Antibody Fv variants against a Thermococcus Cdc6 C-terminal domain-containing protein

The target is a Cdc6 C-terminal domain-containing protein from Thermococcus: MPRRPKYPSEVKVAIPKEITVLYETPILEILLTKNEAEMAERIINHIKTNGRLWPDEWKVIIPTKSSRDIQLYYRTLKKLVSLGLIGRGKEGSFILSGELSRKLTVMIEKVNALIGGV

The starting Fv, with VH and VL each numbered sequentially: VH: QVQLQQSGPRLVRPSQTLSLTCAISGDSVSSTNSFWSWIRQSPSRGLEWLGRTYYDDGWHDDYAVSVKSRITVNPDTSRNQFTLQLNSVTPEDTALYYCARIGAGEDDPRNAFDYWGQGTLVTVSS VL: QSALTQPASVSGSPGQSITISCTGTSSDVVDMDLVSWYQQHPDKAPKVLLYEVSKRASGVSSRFSGSKSGNTASLTISGLQAEDQADYHCSSLWMIGTQVFGGGTKLTVL

Predicted complex (target, then binder):
Amino acid sequence: MPRRPKYPSEVKVAIPKEITVLYETPILEILLTKNEAEMAERIINHIKTNGRLWPDEWKVIIPTKSSRDIQLYYRTLKKLVSLGLIGRGKEGSFILSGELSRKLTVMIEKVNALIGGV
Amino acid sequence: QVQLQQSGPRLVRPSQTLSLTCAISGDSVSSTNSFWSWIRQSPSRGLEWLGRTYYDDGWHDDYAVSVKSRITVNPDTSRNQFTLQLNSVTPEDTALYYCARIGAGEDDPRNAFDYWGQGTLVTVSS
Amino acid sequence: QSALTQPASVSGSPGQSITISCTGTSSDVVDMDLVSWYQQHPDKAPKVLLYEVSKRASGVSSRFSGSKSGNTASLTISGLQAEDQADYHCSSLWMIGTQVFGGGTKLTVL
């Protein structure tokens, strides 16, 4: 009776420690610093609840009216727009955007084309 | 008490890089959310904000659209100063250049330039 | 063009009150709740007078007051004095965290 090589029923791939942490990290903490991710969650939740963010609404979003929180708000908003998670709406408002999701979908397609859909 | 002391050359030839330094005393360039800006003034354009650097969980910068392709503002924590570099200057960059701070302390004016350097008149001419 | 518009000049006599306006004019949002005002004498750096529209910086006389109505902030100087003759600038946040200055207003005390 010929002896066949035995293939494992599963394959464990050695991933660098940093890459494994990345897969388990919330998306905002991957894209942003910790303080920015907290502010981004406030901004995104506001838009989800209210449909959009109006120019004067930072006052109800920031935890304090300190210079730090005002500037963190505007820095985070700029990053969310640049990332394509938020887009410009009417009359200077901001709305949720699918642009980042579309870009990531293209990257998934490129990876699949490279490796053949494994 | 915060003081800002400017230095740098006062004459720069066209196409060269304008470089200015702002030395800080009474505060730290790395103080969280203190903003360190460069502002210039000319008779035809008045005060013009150029850009800033600041620290908040890493270093950040922002630049005016009009100069964004040519400007860099860098902190220097070891000397407690920050610098302006403006590349490829033309005579239109002739101006009085100021450095200025927005403070982040509880008693500091919110979103206001409370301390200014003495000013440096920079002439761009062949 | 600046996103903040100021009159080029204003004048008044000693003891009068004068008002200098600062109006947002850009389709990109200027945060008019964060307007600051600066006084600049000849050959001197600007000095902060007001911040957040109406709050006085330390050591600034109560003769300087600020207000906002709609998209226009105003600096009012009451009891005008000769030393008030200077240039006055407004500033605020513009376009997601960048800063902007108005064109400046020359105040002449007659």

All structures and binding changes here are computer predictions, not laboratory measurements.

1. Problem: VL Ile96, in CDR-L3, rests against target Lys78. What does the swap I96D do? Solution: Predicted affinity rises sharply, and this becomes the working design. VL Asp96 forms a salt bridge with target Arg3, touches Pro5 and hydrogen-bonds to Lys78 through its backbone. An acid probably suits these basic surroundings better than a hydrocarbon.

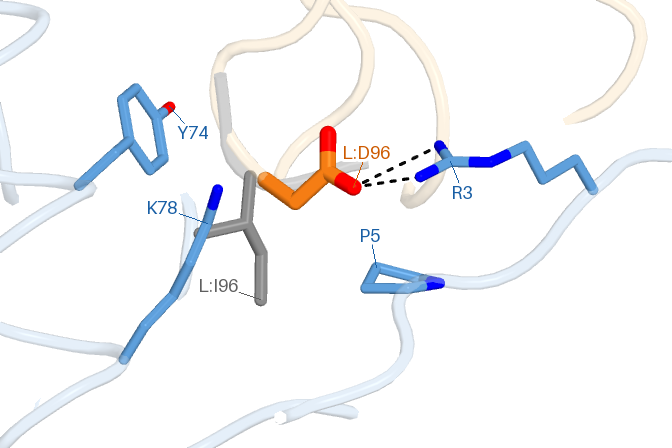
VL I96D near target Arg3, Pro5 and Lys78, with the old side chain gray, the new one orange and target residues blue. The close-ups each come from a single predicted structure, whose polar contacts are dashed; some don't hold up in repeat predictions, and the text doesn't count them.

2. Problem: In CDR-L3, VL Trp94 lies against target Arg3, and VL Thr98 hydrogen-bonds to it. How do W94E and T98R fare together? Solution: The pair ranks lower and is dropped. VL Glu94 finds no lasting partner, and VL Arg98 sits near target Lys78. Charge repulsion may contribute, though this step cannot separate the swaps.

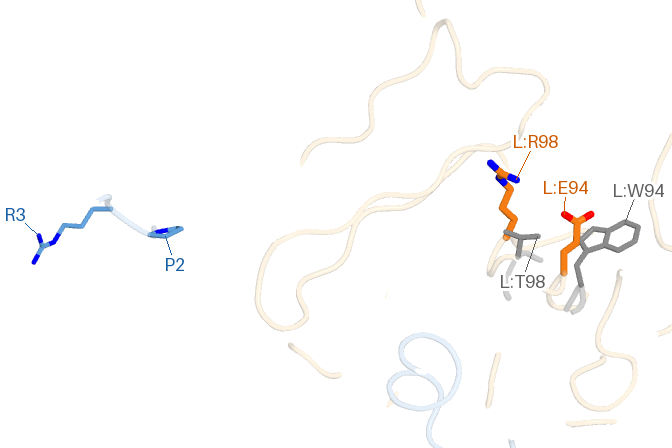
VL W94E and T98R, with target Pro2 and Arg3.

3. Problem: VL Asp31, in CDR-L1, touches and hydrogen-bonds to target Trp58. What happens with D31Y? Solution: The swap is expected to hurt, so the aspartate stays. Tyrosine contacts target Trp58 and Tyr74, with hydrogen bonds to Tyr74 and the Pro55 backbone. These contacts don't explain the drop, but losing negative charge near target Lys59 might.

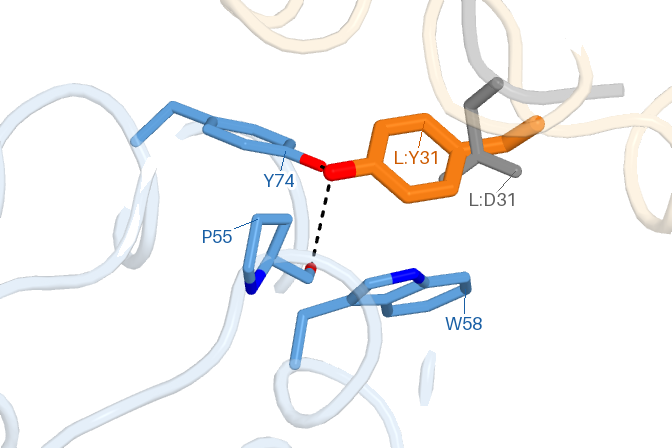
VL D31Y, with target Pro55, Trp58 and Tyr74.

4. Problem: VH Tyr54, in CDR-H2, hydrogen-bonds to target Arg75. What does Y54Q change? Solution: Predicted affinity falls, and the tyrosine is kept. Glutamine only grazes target Gln71 and Arg75, probably because it is too short to make the same bond.

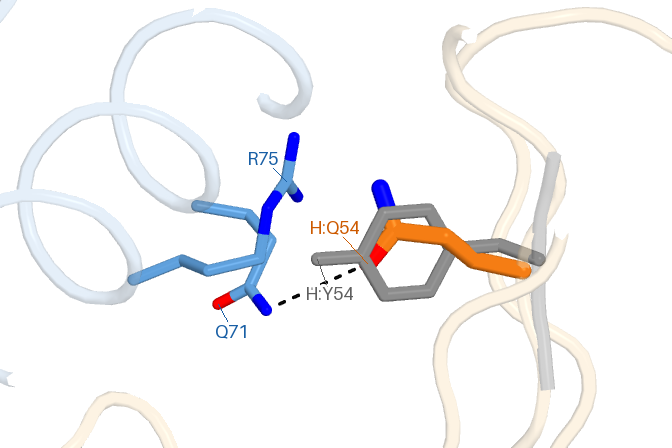
VH Y54Q, with target Gln71 and Arg75.

5. Problem: VL Met95, in CDR-L3, makes only faint contact with target Pro5 and Tyr74. How does M95F compare? Solution: It ranks higher and joins the working design. The ring settles against target Pro55 and Asp56. Aromatic rings often pair well with proline, and this one likely offers a firmer surface than flexible methionine.

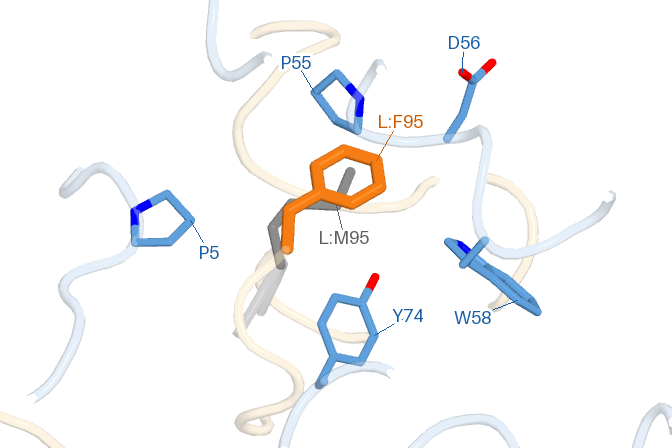
VL M95F, with target Pro5, Pro55, Asp56 and Tyr74.

6. Problem: The backbone of VL Gly97, in CDR-L3, hydrogen-bonds to target Gln71. What follows from G97P? Solution: The variant is predicted to bind far more weakly and is set aside. Proline meets target Tyr74 and Lys78, but the Gln71 bond disappears and the Fv shifts position. The loop may need glycine's small size and backbone freedom.

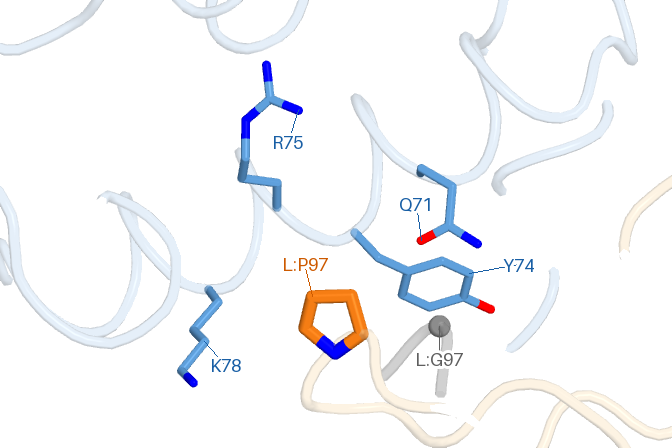
VL G97P, with target Gln71, Tyr74 and Lys78.

7. Problem: VH Thr32, in CDR-H1, hydrogen-bonds through its backbone to target Arg68, while VL Thr98 bonds to target Arg3. What about VH T32Q with VL T98W? Solution: Together they are expected to hurt, and neither is kept. VH Gln32 has no stable contact, while VL Trp98 leans on target Tyr74, Arg75 and Lys78. The Fv moves, perhaps to fit the larger ring, though either swap could be responsible.

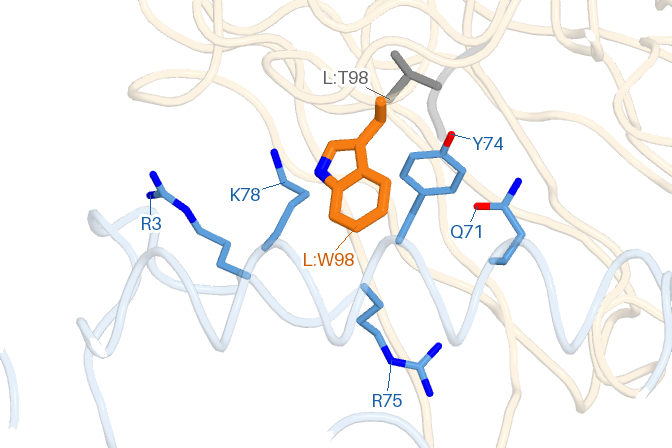
VL T98W, with target Arg3, Tyr74, Arg75 and Lys78.

8. Problem: VH Gly103, in CDR-H3, just brushes target Ser67. What does G103E do? Solution: Predicted affinity is about unchanged, so the glycine remains. Glutamate also scarcely reaches Ser67 and forms no salt bridge. Contacts gained and lost elsewhere may cancel out.

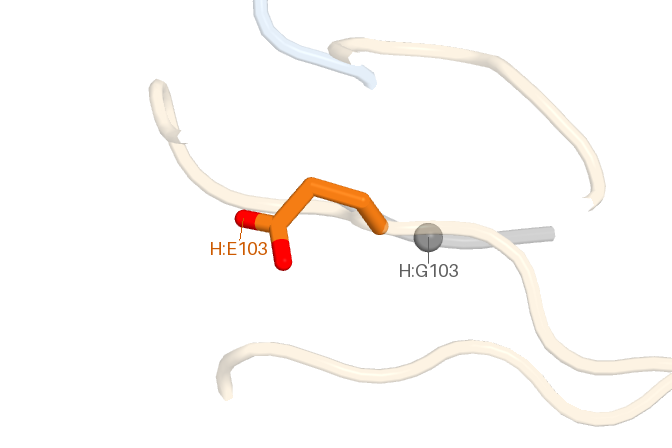
VH G103E, with no target residue close enough to draw.

9. Problem: VL Thr98 hydrogen-bonds to target Arg3. How does T98Q fare alone? Solution: It ranks far lower, leaving the working design as it was. Glutamine holds no steady contact, and neighbouring VL Gly97 loses its bond to target Gln71. Every replacement tried here is larger than threonine, suggesting that a compact residue helps seat CDR-L3.

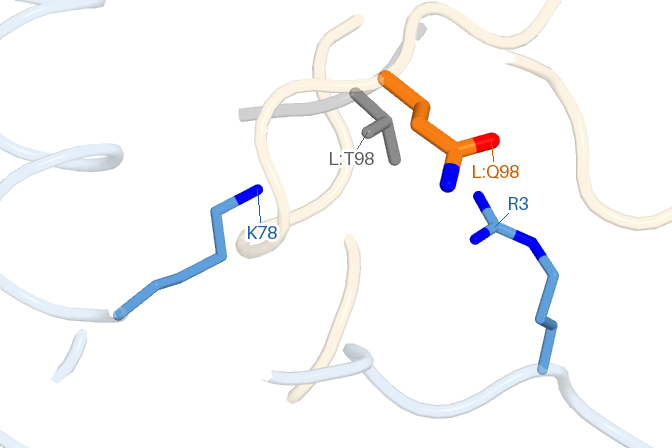
VL T98Q, with target Arg3 and Lys78.

10. Problem: VH Arg110, in CDR-H3, lies along target Lys65, Ser66 and Ile70 and hydrogen-bonds to the Lys65 backbone. VL Trp94 touches target Arg3. What comes of VH R110A with VL W94E? Solution: The variant is predicted to bind more tightly, and both swaps carry forward. Neither new residue makes much contact, but VL Glu52 gains a salt bridge to target Lys65, and VH Ala104 gains a backbone bond to target Arg68. A more negative Fv plausibly suits this basic site, though neither swap is tested alone.

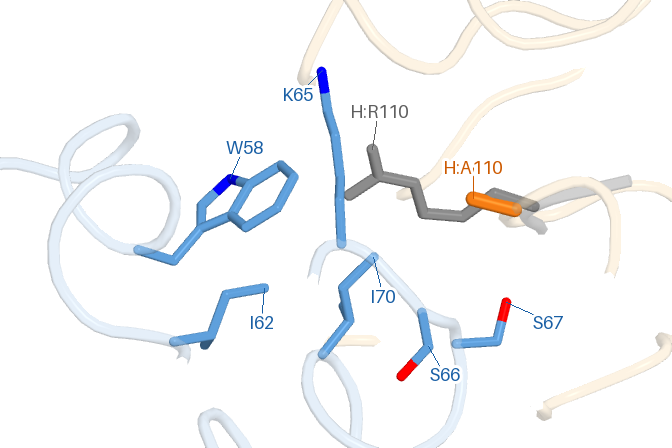
VH R110A, with target Lys65, Ser66, Ser67 and Ile70.

11. Problem: VH Phe35, in CDR-H1, sits against target Ser67, Arg68 and Gln71. What is the effect of F35M? Solution: The two rank about level, and phenylalanine stays. Methionine loses target Arg68 but keeps Ser67 and Gln71, so a ring seems optional here.

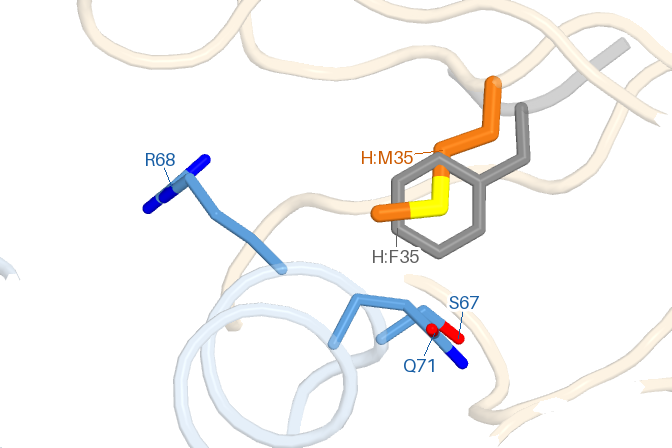
VH F35M, with target Ser67, Arg68 and Gln71.

12. Problem: VH Ala104, in CDR-H3, touches target Ser67 and Arg68 and bonds backbone to backbone with the latter. The backbone of VL Asp96 bonds to target Lys78. How do VH A104H and VL D96Y fare? Solution: Predicted affinity falls, and both are discarded. VH His104 has no lasting contact, while VL Tyr96 rests on target Lys78 and Phe94. The loss of both backbone bonds or of the negative charge may be the cause.

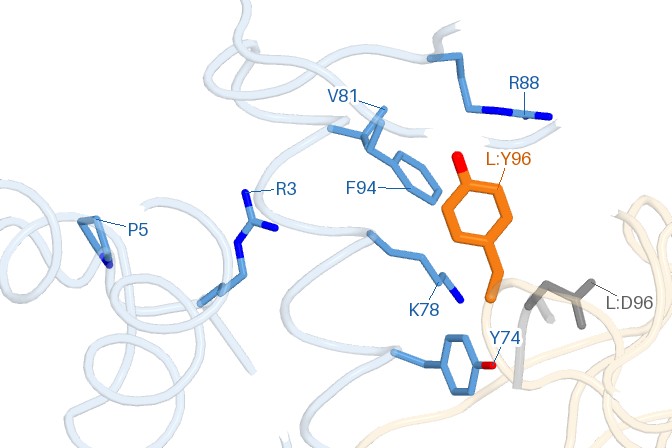
VL D96Y, with target Arg3, Lys78 and Phe94.

13. Problem: VL Asp33, in CDR-L1, forms a salt bridge with target Lys59. What happens with D33T? Solution: This variant ranks lower and is not kept. Threonine still touches the lysine but cannot pair with its charge, which suggests that the charge is what matters.

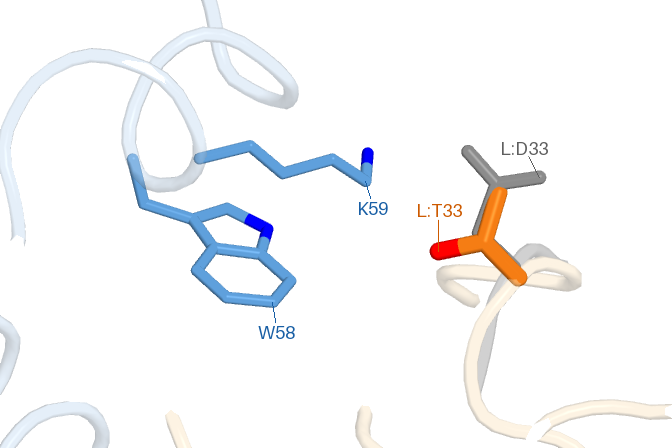
VL D33T, with target Trp58 and Lys59.

14. Problem: VL Gly97 still makes its backbone bond to target Gln71. How does G97I compare? Solution: It is expected to hurt, so glycine stays. Isoleucine contacts target Tyr74, Arg75 and Lys78 but, like proline, gives up the Gln71 bond. Added bulk apparently cannot make up for that loss.

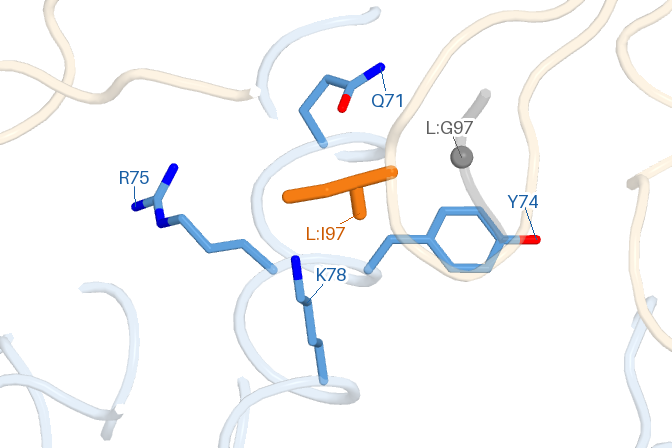
VL G97I, with target Gln71, Tyr74, Arg75 and Lys78.

15. Problem: In CDR-H2, VH Asp56 forms salt bridges with target Arg68 and Arg75, while VH Asp57 skims target Thr33 and Asn35. What do D56Y and D57L do together? Solution: Predicted affinity falls steeply, and both aspartates are retained. VH Tyr56 meets target Arg68 and Leu72, and VH Leu57 meets target Asn35. Removing two acids, and the salt bridges with them, probably costs more than this packing returns.

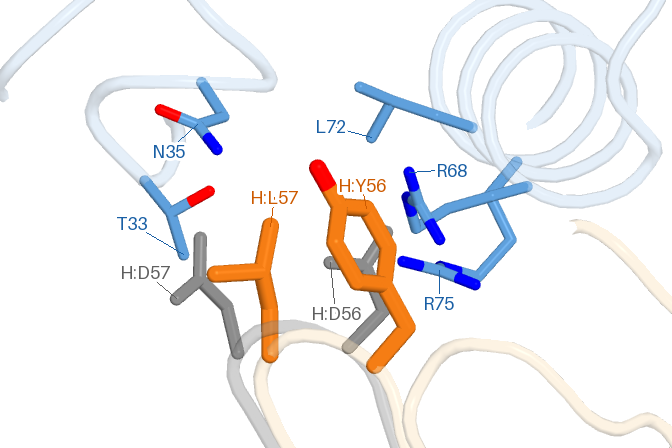
VH D56Y and D57L, with target Asn35, Arg68, Leu72 and Arg75.

16. Problem: VH Ile102, in CDR-H3, hardly reaches target Ser67. What does I102Y change? Solution: The variant is predicted to bind more weakly and is dropped. Tyrosine does contact Ser67, but VH Asn111 loses its backbone bond to that serine, and VH Ala104 loses its packing despite gaining a backbone bond there. The ring may displace its loop neighbours.

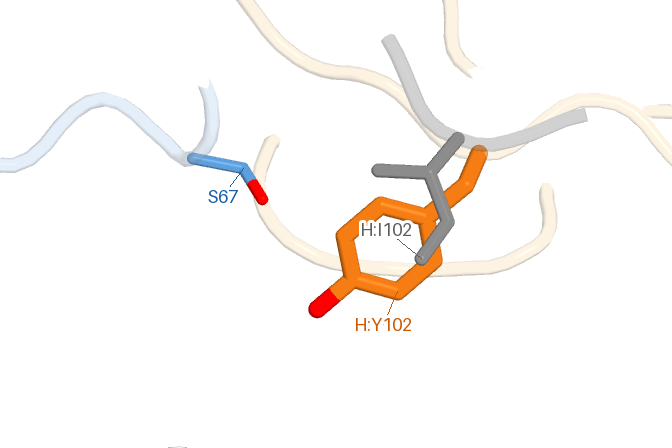
VH I102Y, with target Ser67.

The best design overall is the working design from step 10. It carries VH R110A and VL W94E, M95F and I96D, ranks far higher than the start, and has a confidently predicted interface.

Its sequence: VH: QVQLQQSGPRLVRPSQTLSLTCAISGDSVSSTNSFWSWIRQSPSRGLEWLGRTYYDDGWHDDYAVSVKSRITVNPDTSRNQFTLQLNSVTPEDTALYYCARIGAGEDDPANAFDYWGQGTLVTVSS VL: QSALTQPASVSGSPGQSITISCTGTSSDVVDMDLVSWYQQHPDKAPKVLLYEVSKRASGVSSRFSGSKSGNTASLTISGLQAEDQADYHCSSLEFDGTQVFGGGTKLTVL

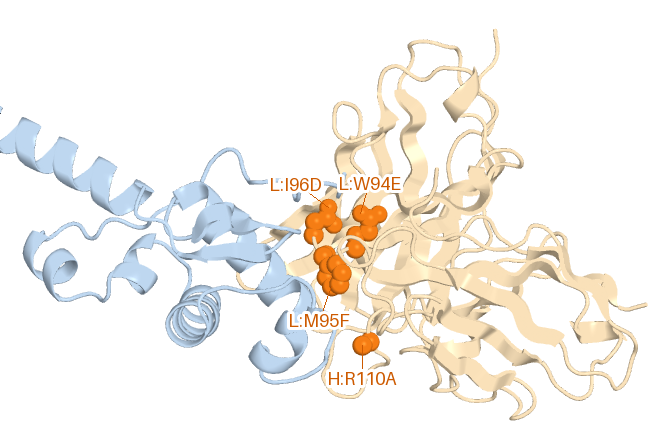
The final complex, with the target pale blue, the Fv pale orange and side chains that differ from the start as orange spheres.

So what does this target want from a binder? The predictions favor acids facing its lysines and arginines: VH Asp56 at target Arg68 and Arg75, VL Asp31 and Asp33 at target Lys59, and VL Glu52 at target Lys65. Aspartate is also favored at VL 96, although its final contact is a backbone bond to target Lys78. Placement seems to matter, since an unpaired acid at VH 103 makes little difference.

Aromatic rings are favored at VL 95, against target Pro55, and at VH 54, where tyrosine bonds to target Arg75. VH 35 accepts phenylalanine or methionine. Compact residues appear to suit the CDR3 loops: VL Gly97 and VH Ala104 bring their backbones to target Gln71 and Arg68, and threonine is preferred at VL 98.

The predictions argue against neutralizing the interface acids and against adding bulk at VL 97, VL 98 or VH 102, even when it brings new contacts. Less firmly, because the evidence comes from paired swaps, they also favor keeping the binder's arginines away from the target's lysines.